# Reshaping a helical minibinder against a Bacillota hydrolase

A site built mostly from loops poses an awkward chemical problem: exposed aromatic and aliphatic side chains need covering, while the charges and backbone groups among them still need water or a polar partner. The target here was such a surface, on a predicted Zn-dependent hydrolase of the beta-lactamase fold from Bacillota.

Target sequence: MISVNIQSSILISGNVKIYFDPIKMDKKYDADYIFITHSHYDHFSKEDILNIKNDKTVIVCPYDVYDNCLEMGFKESNVFKVKPYEEYNFRVIKFKTVPAYNVSKPFHPKENNWVGYVIEFEGQTYYIAGDTDGLDENLSINVDTAFIPIGGTYTMDALEASEFVNKLKPKAVVPIHYGMVVGDEKDLNKFIENVDSSIKVDVLL

Starting minibinder, 68 residues: QMSPAEVIERLHELTEAAAEVLFDMEYNGLLSEDEVREFKRLLPEVAEAEEIEEAERLLERFRRARNR

A model of the two together, with the target as the first chain:
């Protein structure tokens, strides 16, 4: 099961529960894994992470929030700091990190070493892009489902995102990071209209 | 005096603050459709302000709307 509740807050649920950039979370204490792409307020929320973590939860995070994660009461061996181009095998989940940054916008600098995730879980592959422009070095990613920001201003707008997706050619794309602060239904419609018909667009927001 | 790099960094901080206020207002249903449209239009203007004082005045508009 895949859900997106708001912005870029994604849940992939199977035999374990995998959260990405959780915000506006109920107190479920049910997370097996939490992945953080970067430190902005709408992707890294201590309150929301605490609502879903338990004593066994593993968190994967960029370097700039690593100390914050240690202070939140995670078992130290369950906190993993990452930068682009790393690979991990947690047996249930295999993943690698890729860069996530803006080329010409100032909000997500490359030097911050913020990440997207390429995940293999239960026979499916996922690309969680984070807040990024459509980077040429990420065009080699080959996945079943890509989660791509379309909201504009701080990330790719709908047209830029559709152009990136058409080059990336995932089997399916889930547009994210719109409807709050940035983007609306017009942006979603523009994205859908410009994605190649061979690519399934799954609207989960 | 602030360097050009320090000005850019400060504008980003002010933009993030404005974005967080807007997120809070939208999530809690505090804005009409017209107001949502207006604040979404104003948000890039914070980042693109020519002077820090302009960005601060724009941020204050977000904060006043939340506190009304």
């Amino acid at each position: 099961m895949i859900s997106v509740n708001i912005q870029s807050s994604i849940l992939i649920s199977g035999n374990v529960k995998i959260y990405f950039d959780p915000i506006k979370m109920d107190k479920k204490y049910d997370a097996d894994y939490i992945f953080i792409t970067h430190s902005h307020y709408d992707h890294f929320s201590k309150e929301d992470i605490l609502n879903i973590k338990n004593d066994k939860t593993v968190i994967v995070c960029p370097y700039d929030v690593y100390d914050n994660c240690l202070e939140m009461g995670f078992k130290e061996s369950n906190v993993f700091k990452v930068k682009p181009y790393e690979e991990y095998n947690f047996r249930v989940i295999k993943f690698k990190t890729v860069p996530a940054y803006n080329v010409s916008k100032p909000f997500h600098p490359k030097e911050n070493n913020w990440v997207g995730y390429v995940i293999e879980f239960e026979g499916q592959t996922y690309y969680i892009a984070g807040d990024t422009d459509g980077l040429d070095e990420n065009l080699s990613i080959n996945v079943d489902t890509a989660f791509i920001p379309i909201g504009g201003t701080y990330t790719m707008d709908a047209l830029e995102a559709s152009e990136f997706v058409n080059k990336l050619k995932p089997k399916a794309v889930v547009p994210i990071h719109y409807g709050m602060v940035v983007g609306d239904e017009k942006d979603l419609n523009k994205f859908i209209e410009n994605v190649d018909s061979s690519i399934k667009v799954d609207v989960l927001l | 005096q602030m360097s050009p790099a320090e000005v850019i960094e400060r504008l980003h901080e002010l933009t993030e603050a404005a974005a967080e206020v807007l997120f809070d207002m939208e999530y809690n249903g505090l804005l009409s459709e017209d107001e949502v449209r207006e604040f979404k239009r104003l948000l890039p203007e914070v980042a693109e302000a020519e002077e820090i004082e302009e960005a601060e005045r724009l941020l204050e508009r977000f904060r006043r709307a939340r506190n009304r």

All structures and binding outcomes here were computed rather than measured. Each change was made on the best design so far, called the working design, and compared with it.

## A19S

As a result of A19S, in helix 1, predicted affinity increased. The binder's Ala19 already lay against target Tyr41 and made a backbone hydrogen bond to it. Serine kept both interactions and added another hydrogen bond to that tyrosine, probably helping because a hydroxyl costs so little space. The change was carried forward.

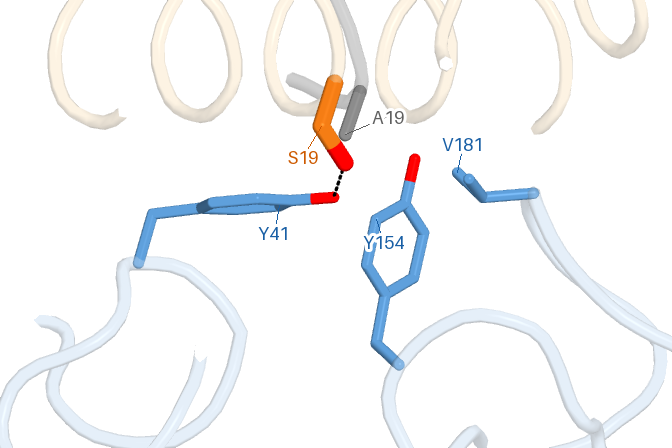
A19S beside target Tyr41, Tyr154 and Val181, with the old side chain gray, the new one orange and target residues blue. Throughout, dashed lines are the polar contacts of just the one model drawn; the description keeps to bonds found in a majority of the models.

## F23K+L43D

The F23K+L43D variant was predicted to engage the target far less strongly than the working design did. The binder's Phe23, in helix 1, had nestled among target Ile6, Ile23, Lys24, Tyr41, Met180 and Val181, while Leu43, in helix 2, met target Tyr154. No reliable pose emerged; placing charges at either nonpolar contact could have been responsible.

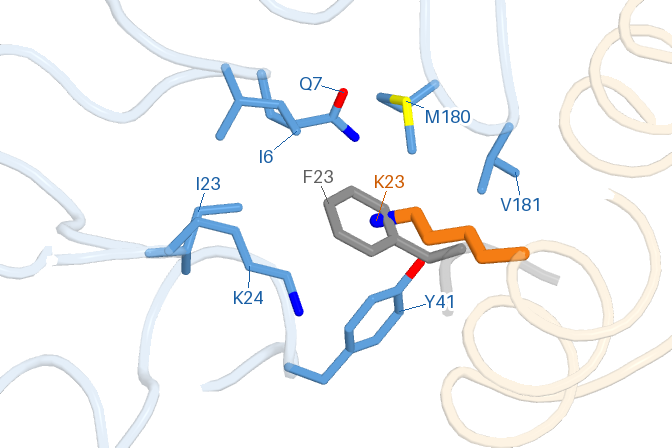
F23K laid onto the earlier pose, among target Ile6, Ile23, Tyr41, Met180 and Val181.

## F23D

F23D probably impaired binding severely, according to the prediction, and left the binder without a convincing placement. This isolated position 23. Aspartate is short and costly to dehydrate, so it presumably could not replace a ring in that largely hydrophobic pocket, even with target Lys24 nearby.

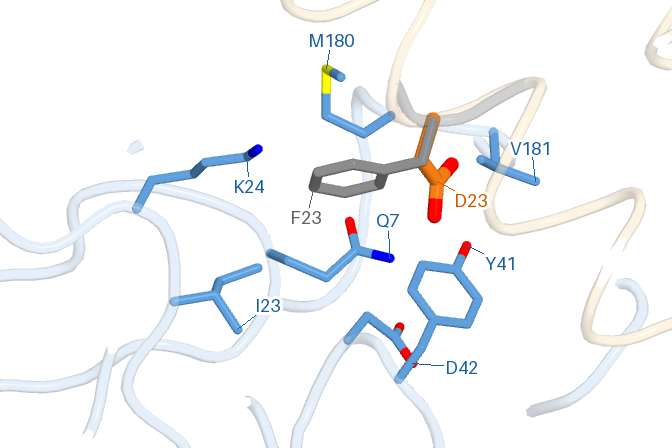
F23D laid onto the earlier pose, near target Lys24, Tyr41, Asp42 and Met180.

## E16I+K40Y

When E16I+K40Y was introduced, the modelled complex was far weaker and its geometry uncertain. Glu16, in binder helix 1, had hydrogen-bonded to target His40, and Lys40, in helix 2, had leaned on target Val181. This design alone could not separate the loss of a polar partner from the arrival of a bulky ring.

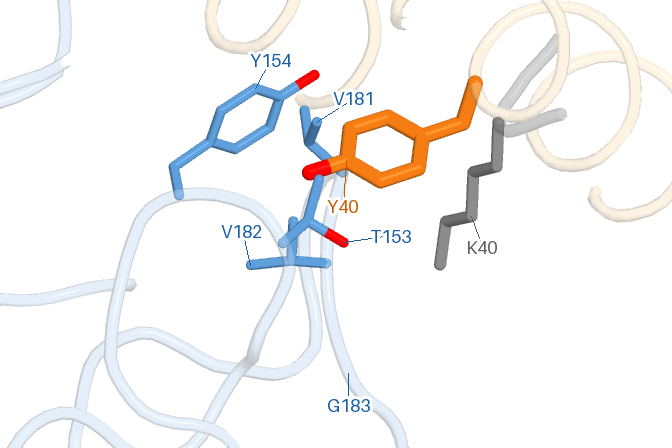
K40Y laid onto the earlier pose, near target Tyr154, Val181 and Gly183.

## E26Y

With E26Y, in helix 1, predicted affinity fell steeply, and no dependable arrangement was found. The binder's Glu26 had rested on target Met180 and hydrogen-bonded to the backbone of Val181. A rigid, longer tyrosine probably could not reproduce that geometry.

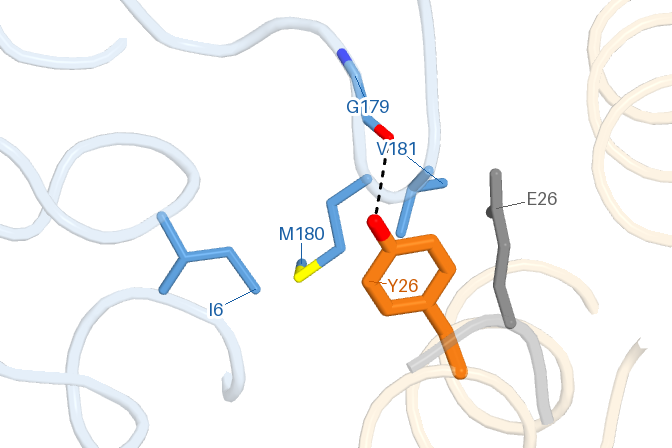
E26Y with target Ile6, Gly179, Met180 and Val181.

## E20D+E26S

The E20D+E26S variant engaged the target far less strongly in the model, with no settled pose. Both changes shortened helix 1 side chains: Glu20 had touched target Tyr41, and Glu26 had reached the target's Val181 backbone. Insufficient reach was a plausible cause at either position.

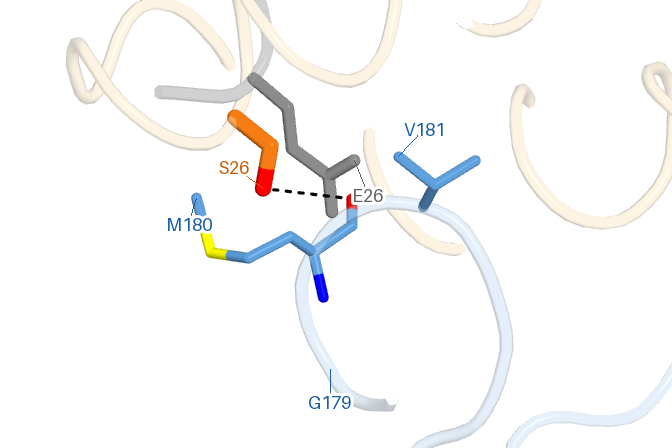
E26S with target Gly179, Met180 and Val181.

## L43E

L43E made essentially no difference to predicted binding. Like leucine, glutamate lay against target Tyr154, and it added a hydrogen bond to that residue and a contact with target Val181. The cost of partly burying a carboxylate may have cancelled those gains. Leucine stayed.

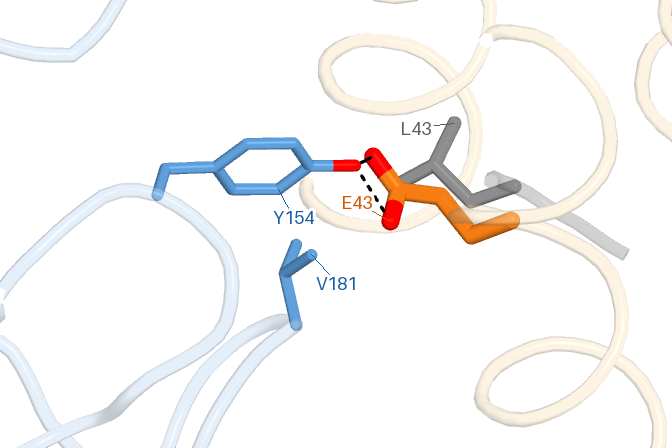
L43E with target Tyr154 and Val181.

## E16I

When E16I was introduced alone, the modelled complex was about as tight as before. Isoleucine gave up target His40 and settled against Tyr41, while target Phe107 gained a contact with binder Thr15 and lost one with Ala47. The His40 hydrogen bond thus looked dispensable here, implicating K40Y, alone or in combination, in the earlier loss. Glu16 was retained.

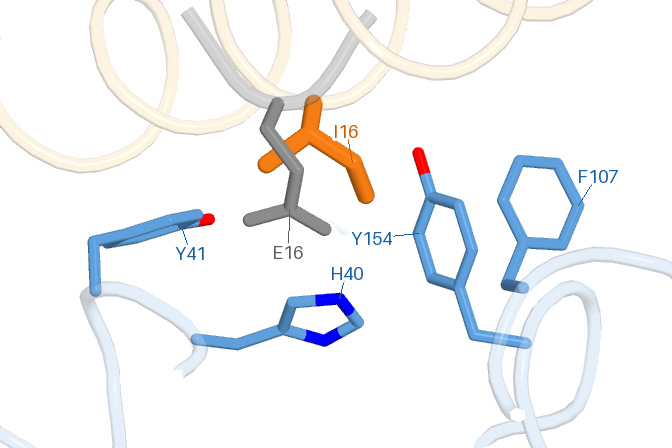
E16I with target His40, Tyr41, Phe107 and Tyr154.

## L22F+Y27E

As a result of L22F+Y27E, both in helix 1, predicted affinity dropped sharply, and the binder could not be placed reliably. Its Leu22 had touched target Val181, and its Tyr27 had covered target Ile6, Lys24 and Met180. Crowding at the first position, lost nonpolar cover at the second, or both could explain this.

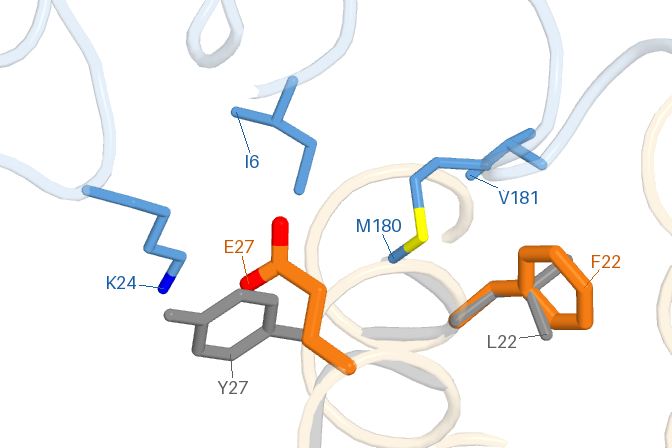
L22F+Y27E laid onto the earlier pose, near target Ile6, Lys24, Met180 and Val181.

## L43W

The L43W variant was predicted to bind far less strongly than the working design, and gave no trustworthy pose. Since leucine and glutamate were both accommodated beside target Tyr154, the likeliest trouble was the bulk of the indole.

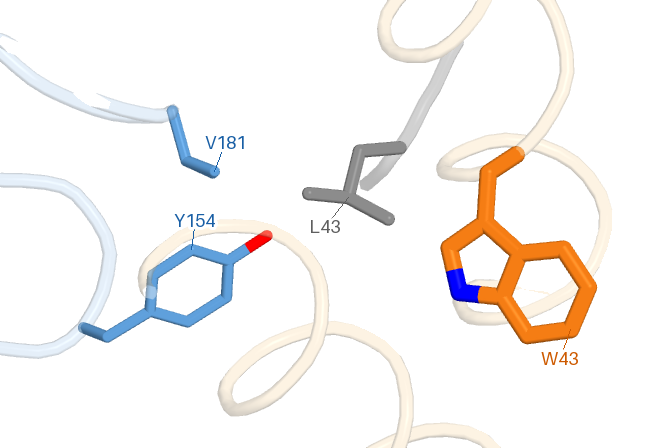
L43W laid onto the earlier pose, beside target Tyr154 and Val181.

## E16N+Y27Q

E16N+Y27Q greatly impaired computed binding, leaving the docking unresolved. Binder position 16 had tolerated losing target His40 before, so suspicion fell on removing the Tyr27 ring from target Ile6, Lys24 and Met180. However, asparagine need not behave like isoleucine, and neither change was tested alone.

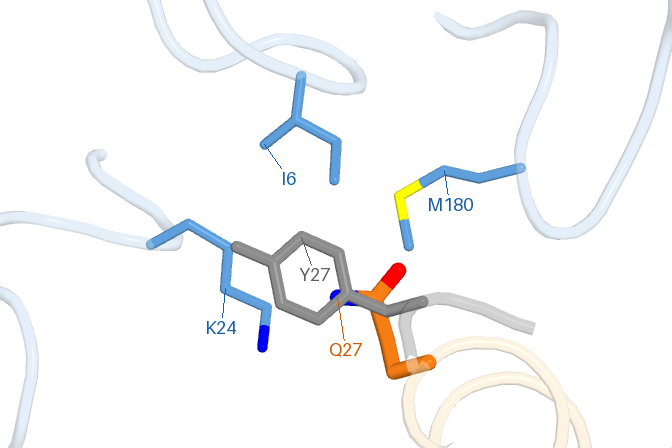
Y27Q with target Ile6, Lys24 and Met180.

## E20F

When E20F was introduced, the predicted complex was much weaker. Phenylalanine still lay against target Tyr41, as glutamate had, so the contacts did not explain the loss. The working design still carried only A19S.

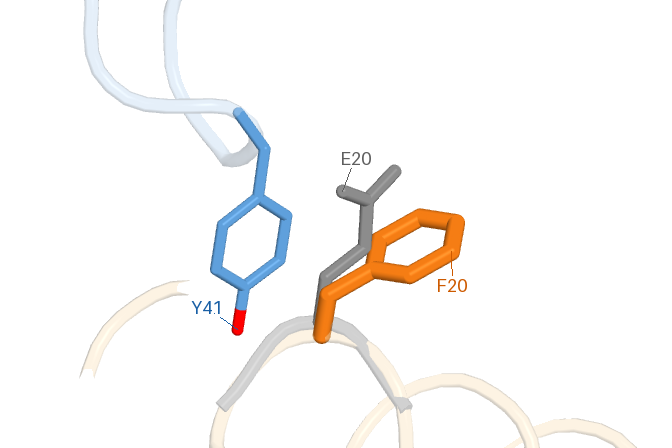
E20F beside target Tyr41.

## I8T+T15H

With I8T+T15H, both in helix 1, predicted affinity rose. The binder's Thr15 had only grazed target Tyr154, whereas histidine met both Phe107 and Tyr154 and hydrogen-bonded to the latter. An imidazole suits such neighbours, offering a flat face and polar nitrogens. Position 8 made no lasting contact before or after, making His15 the likelier contributor, though it was not isolated. Both changes were kept.

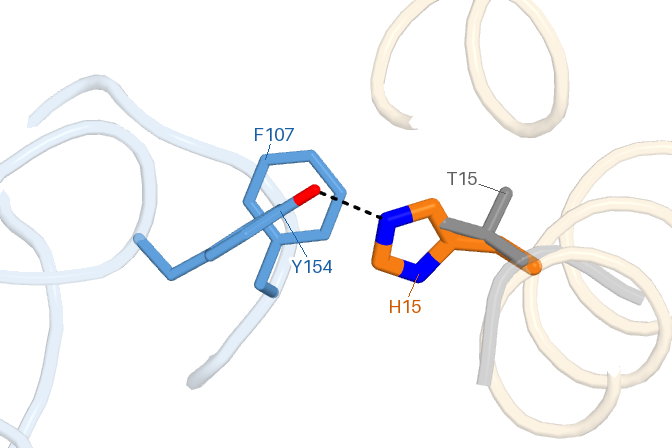
T15H with target Phe107 and Tyr154.

## E26Q+P44M

The E26Q+P44M variant engaged the target more strongly in the model. Gln26 preserved the contact with target Met180 and the hydrogen bond to the Val181 backbone, suggesting that length and polarity mattered more than charge. In helix 2, Pro44 had merely brushed target Thr153 and Tyr154, while the longer methionine rested against Thr153.

Elsewhere, binder Asp24 gained a salt bridge to target Lys24, and binder His12, Leu43 and Ala47 lost contact with target Pro106, Tyr154 and Phe107, respectively. The credit could not be divided, and both changes entered the working design.

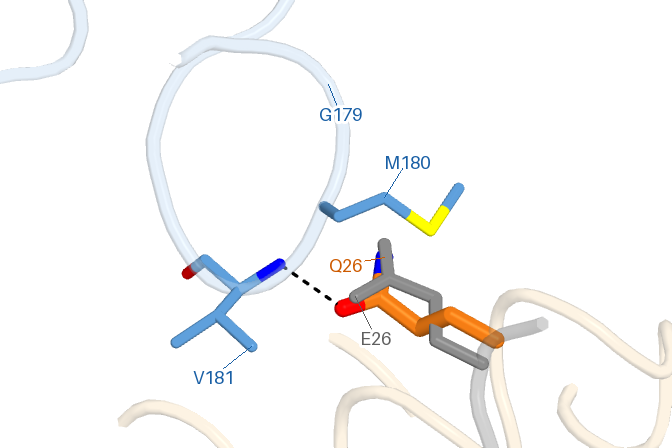
E26Q with target Gly179, Met180 and Val181.

## E20Q

E20Q probably made no difference to binding, as computed. Glutamine, nearly the same shape as glutamate, kept the contact with target Tyr41, so the charge appeared unnecessary. The change was not adopted.

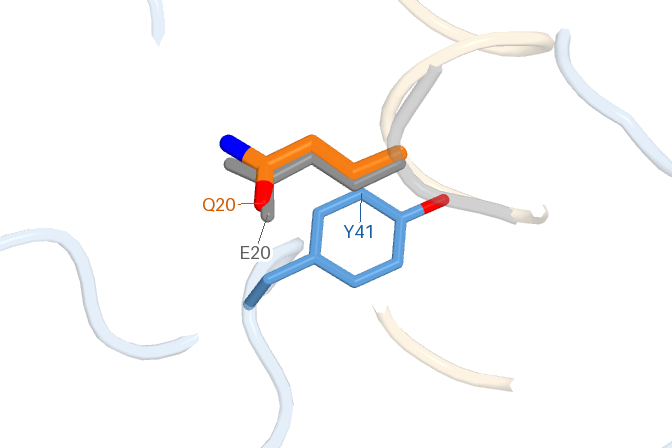
E20Q beside target Tyr41.

## H12V+E20Q

When H12V+E20Q was introduced, the modelled complex was weaker. His12, in binder helix 1, had no persistent contact by then; valine reached target Pro106 and Phe107, and Gln20 stayed on Tyr41. But binder Phe23 lost target Gln7 and Lys24, and the Asp24 salt bridge disappeared. Because E20Q alone was neutral, H12V was implicated, perhaps drawing in one end of the helix at the other's expense. Neither change was kept.

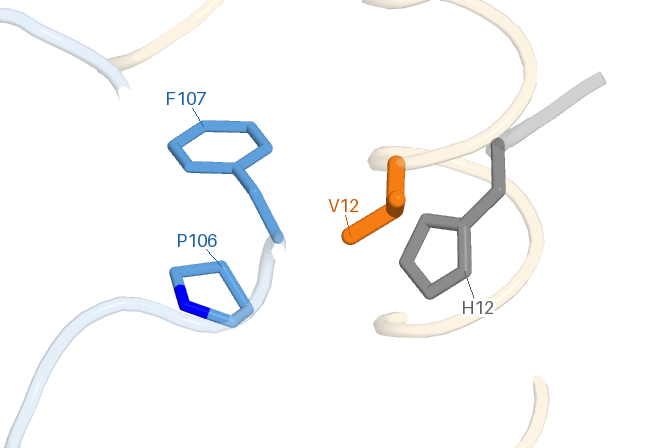
H12V with target Pro106 and Phe107.

## E16I+A49T

As a result of E16I+A49T, predicted affinity decreased. Ile16 again exchanged target His40 for Tyr41, while binder position 49, in a loop, made no steady contact either way. Target Lys24 lost both binder Phe23 and the salt bridge with Asp24. E16I had been neutral before that bridge existed, so either the new background or A49T could have mattered. The pair was set aside.

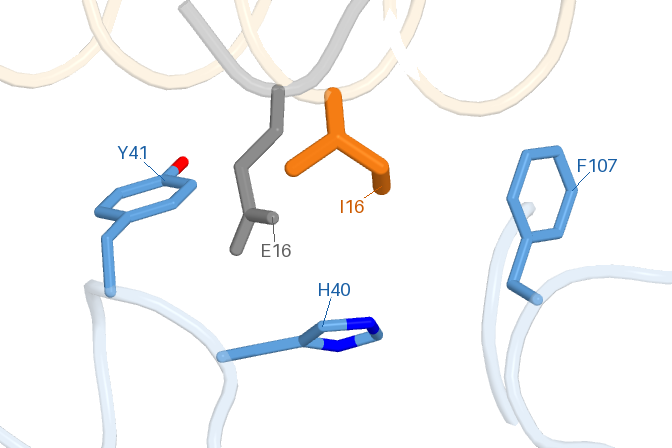
E16I with target His40, Tyr41 and Phe107.

## I8T+T15H+A19S+E26Q+P44M

The best design overall combined these changes. Its predicted binding was far better than the starting design's, and its interface was modelled with confidence.

Final sequence: QMSPAEVTERLHELHEAASEVLFDMQYNGLLSEDEVREFKRLLMEVAEAEEIEEAERLLERFRRARNR

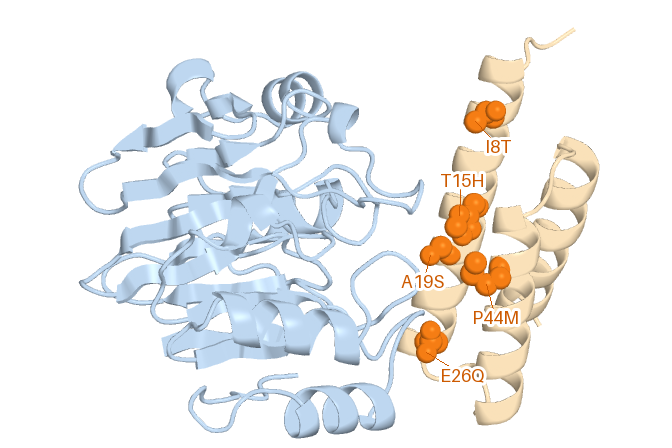
The whole final complex, with the target pale blue, the binder pale orange and side chains that differ from the start as orange spheres.

## What this target wants from a binder

The predictions favored an interface carried by binder helix 1. Its core was aromatic Phe23 in the pocket around target Ile6, Tyr41 and Met180, flanked by Leu22 and Tyr27, although those two were only changed in pairs. Around it, the favored side chains both packed and hydrogen-bonded: histidine at 15 against target Phe107 and Tyr154, a small serine at 19 against Tyr41, and glutamine or glutamate at 26 reaching the Val181 backbone. Binder Asp24 paired with target Lys24, while helix 2 contributed Lys40 against target Val181 and Met44 against Thr153.

The predictions argued against charge at binder position 23, against large rings at 20, 26, 43 and probably 40, and more tentatively against removing the ring at 27. Extra contacts were not always gains, particularly when they came with losses around target Lys24.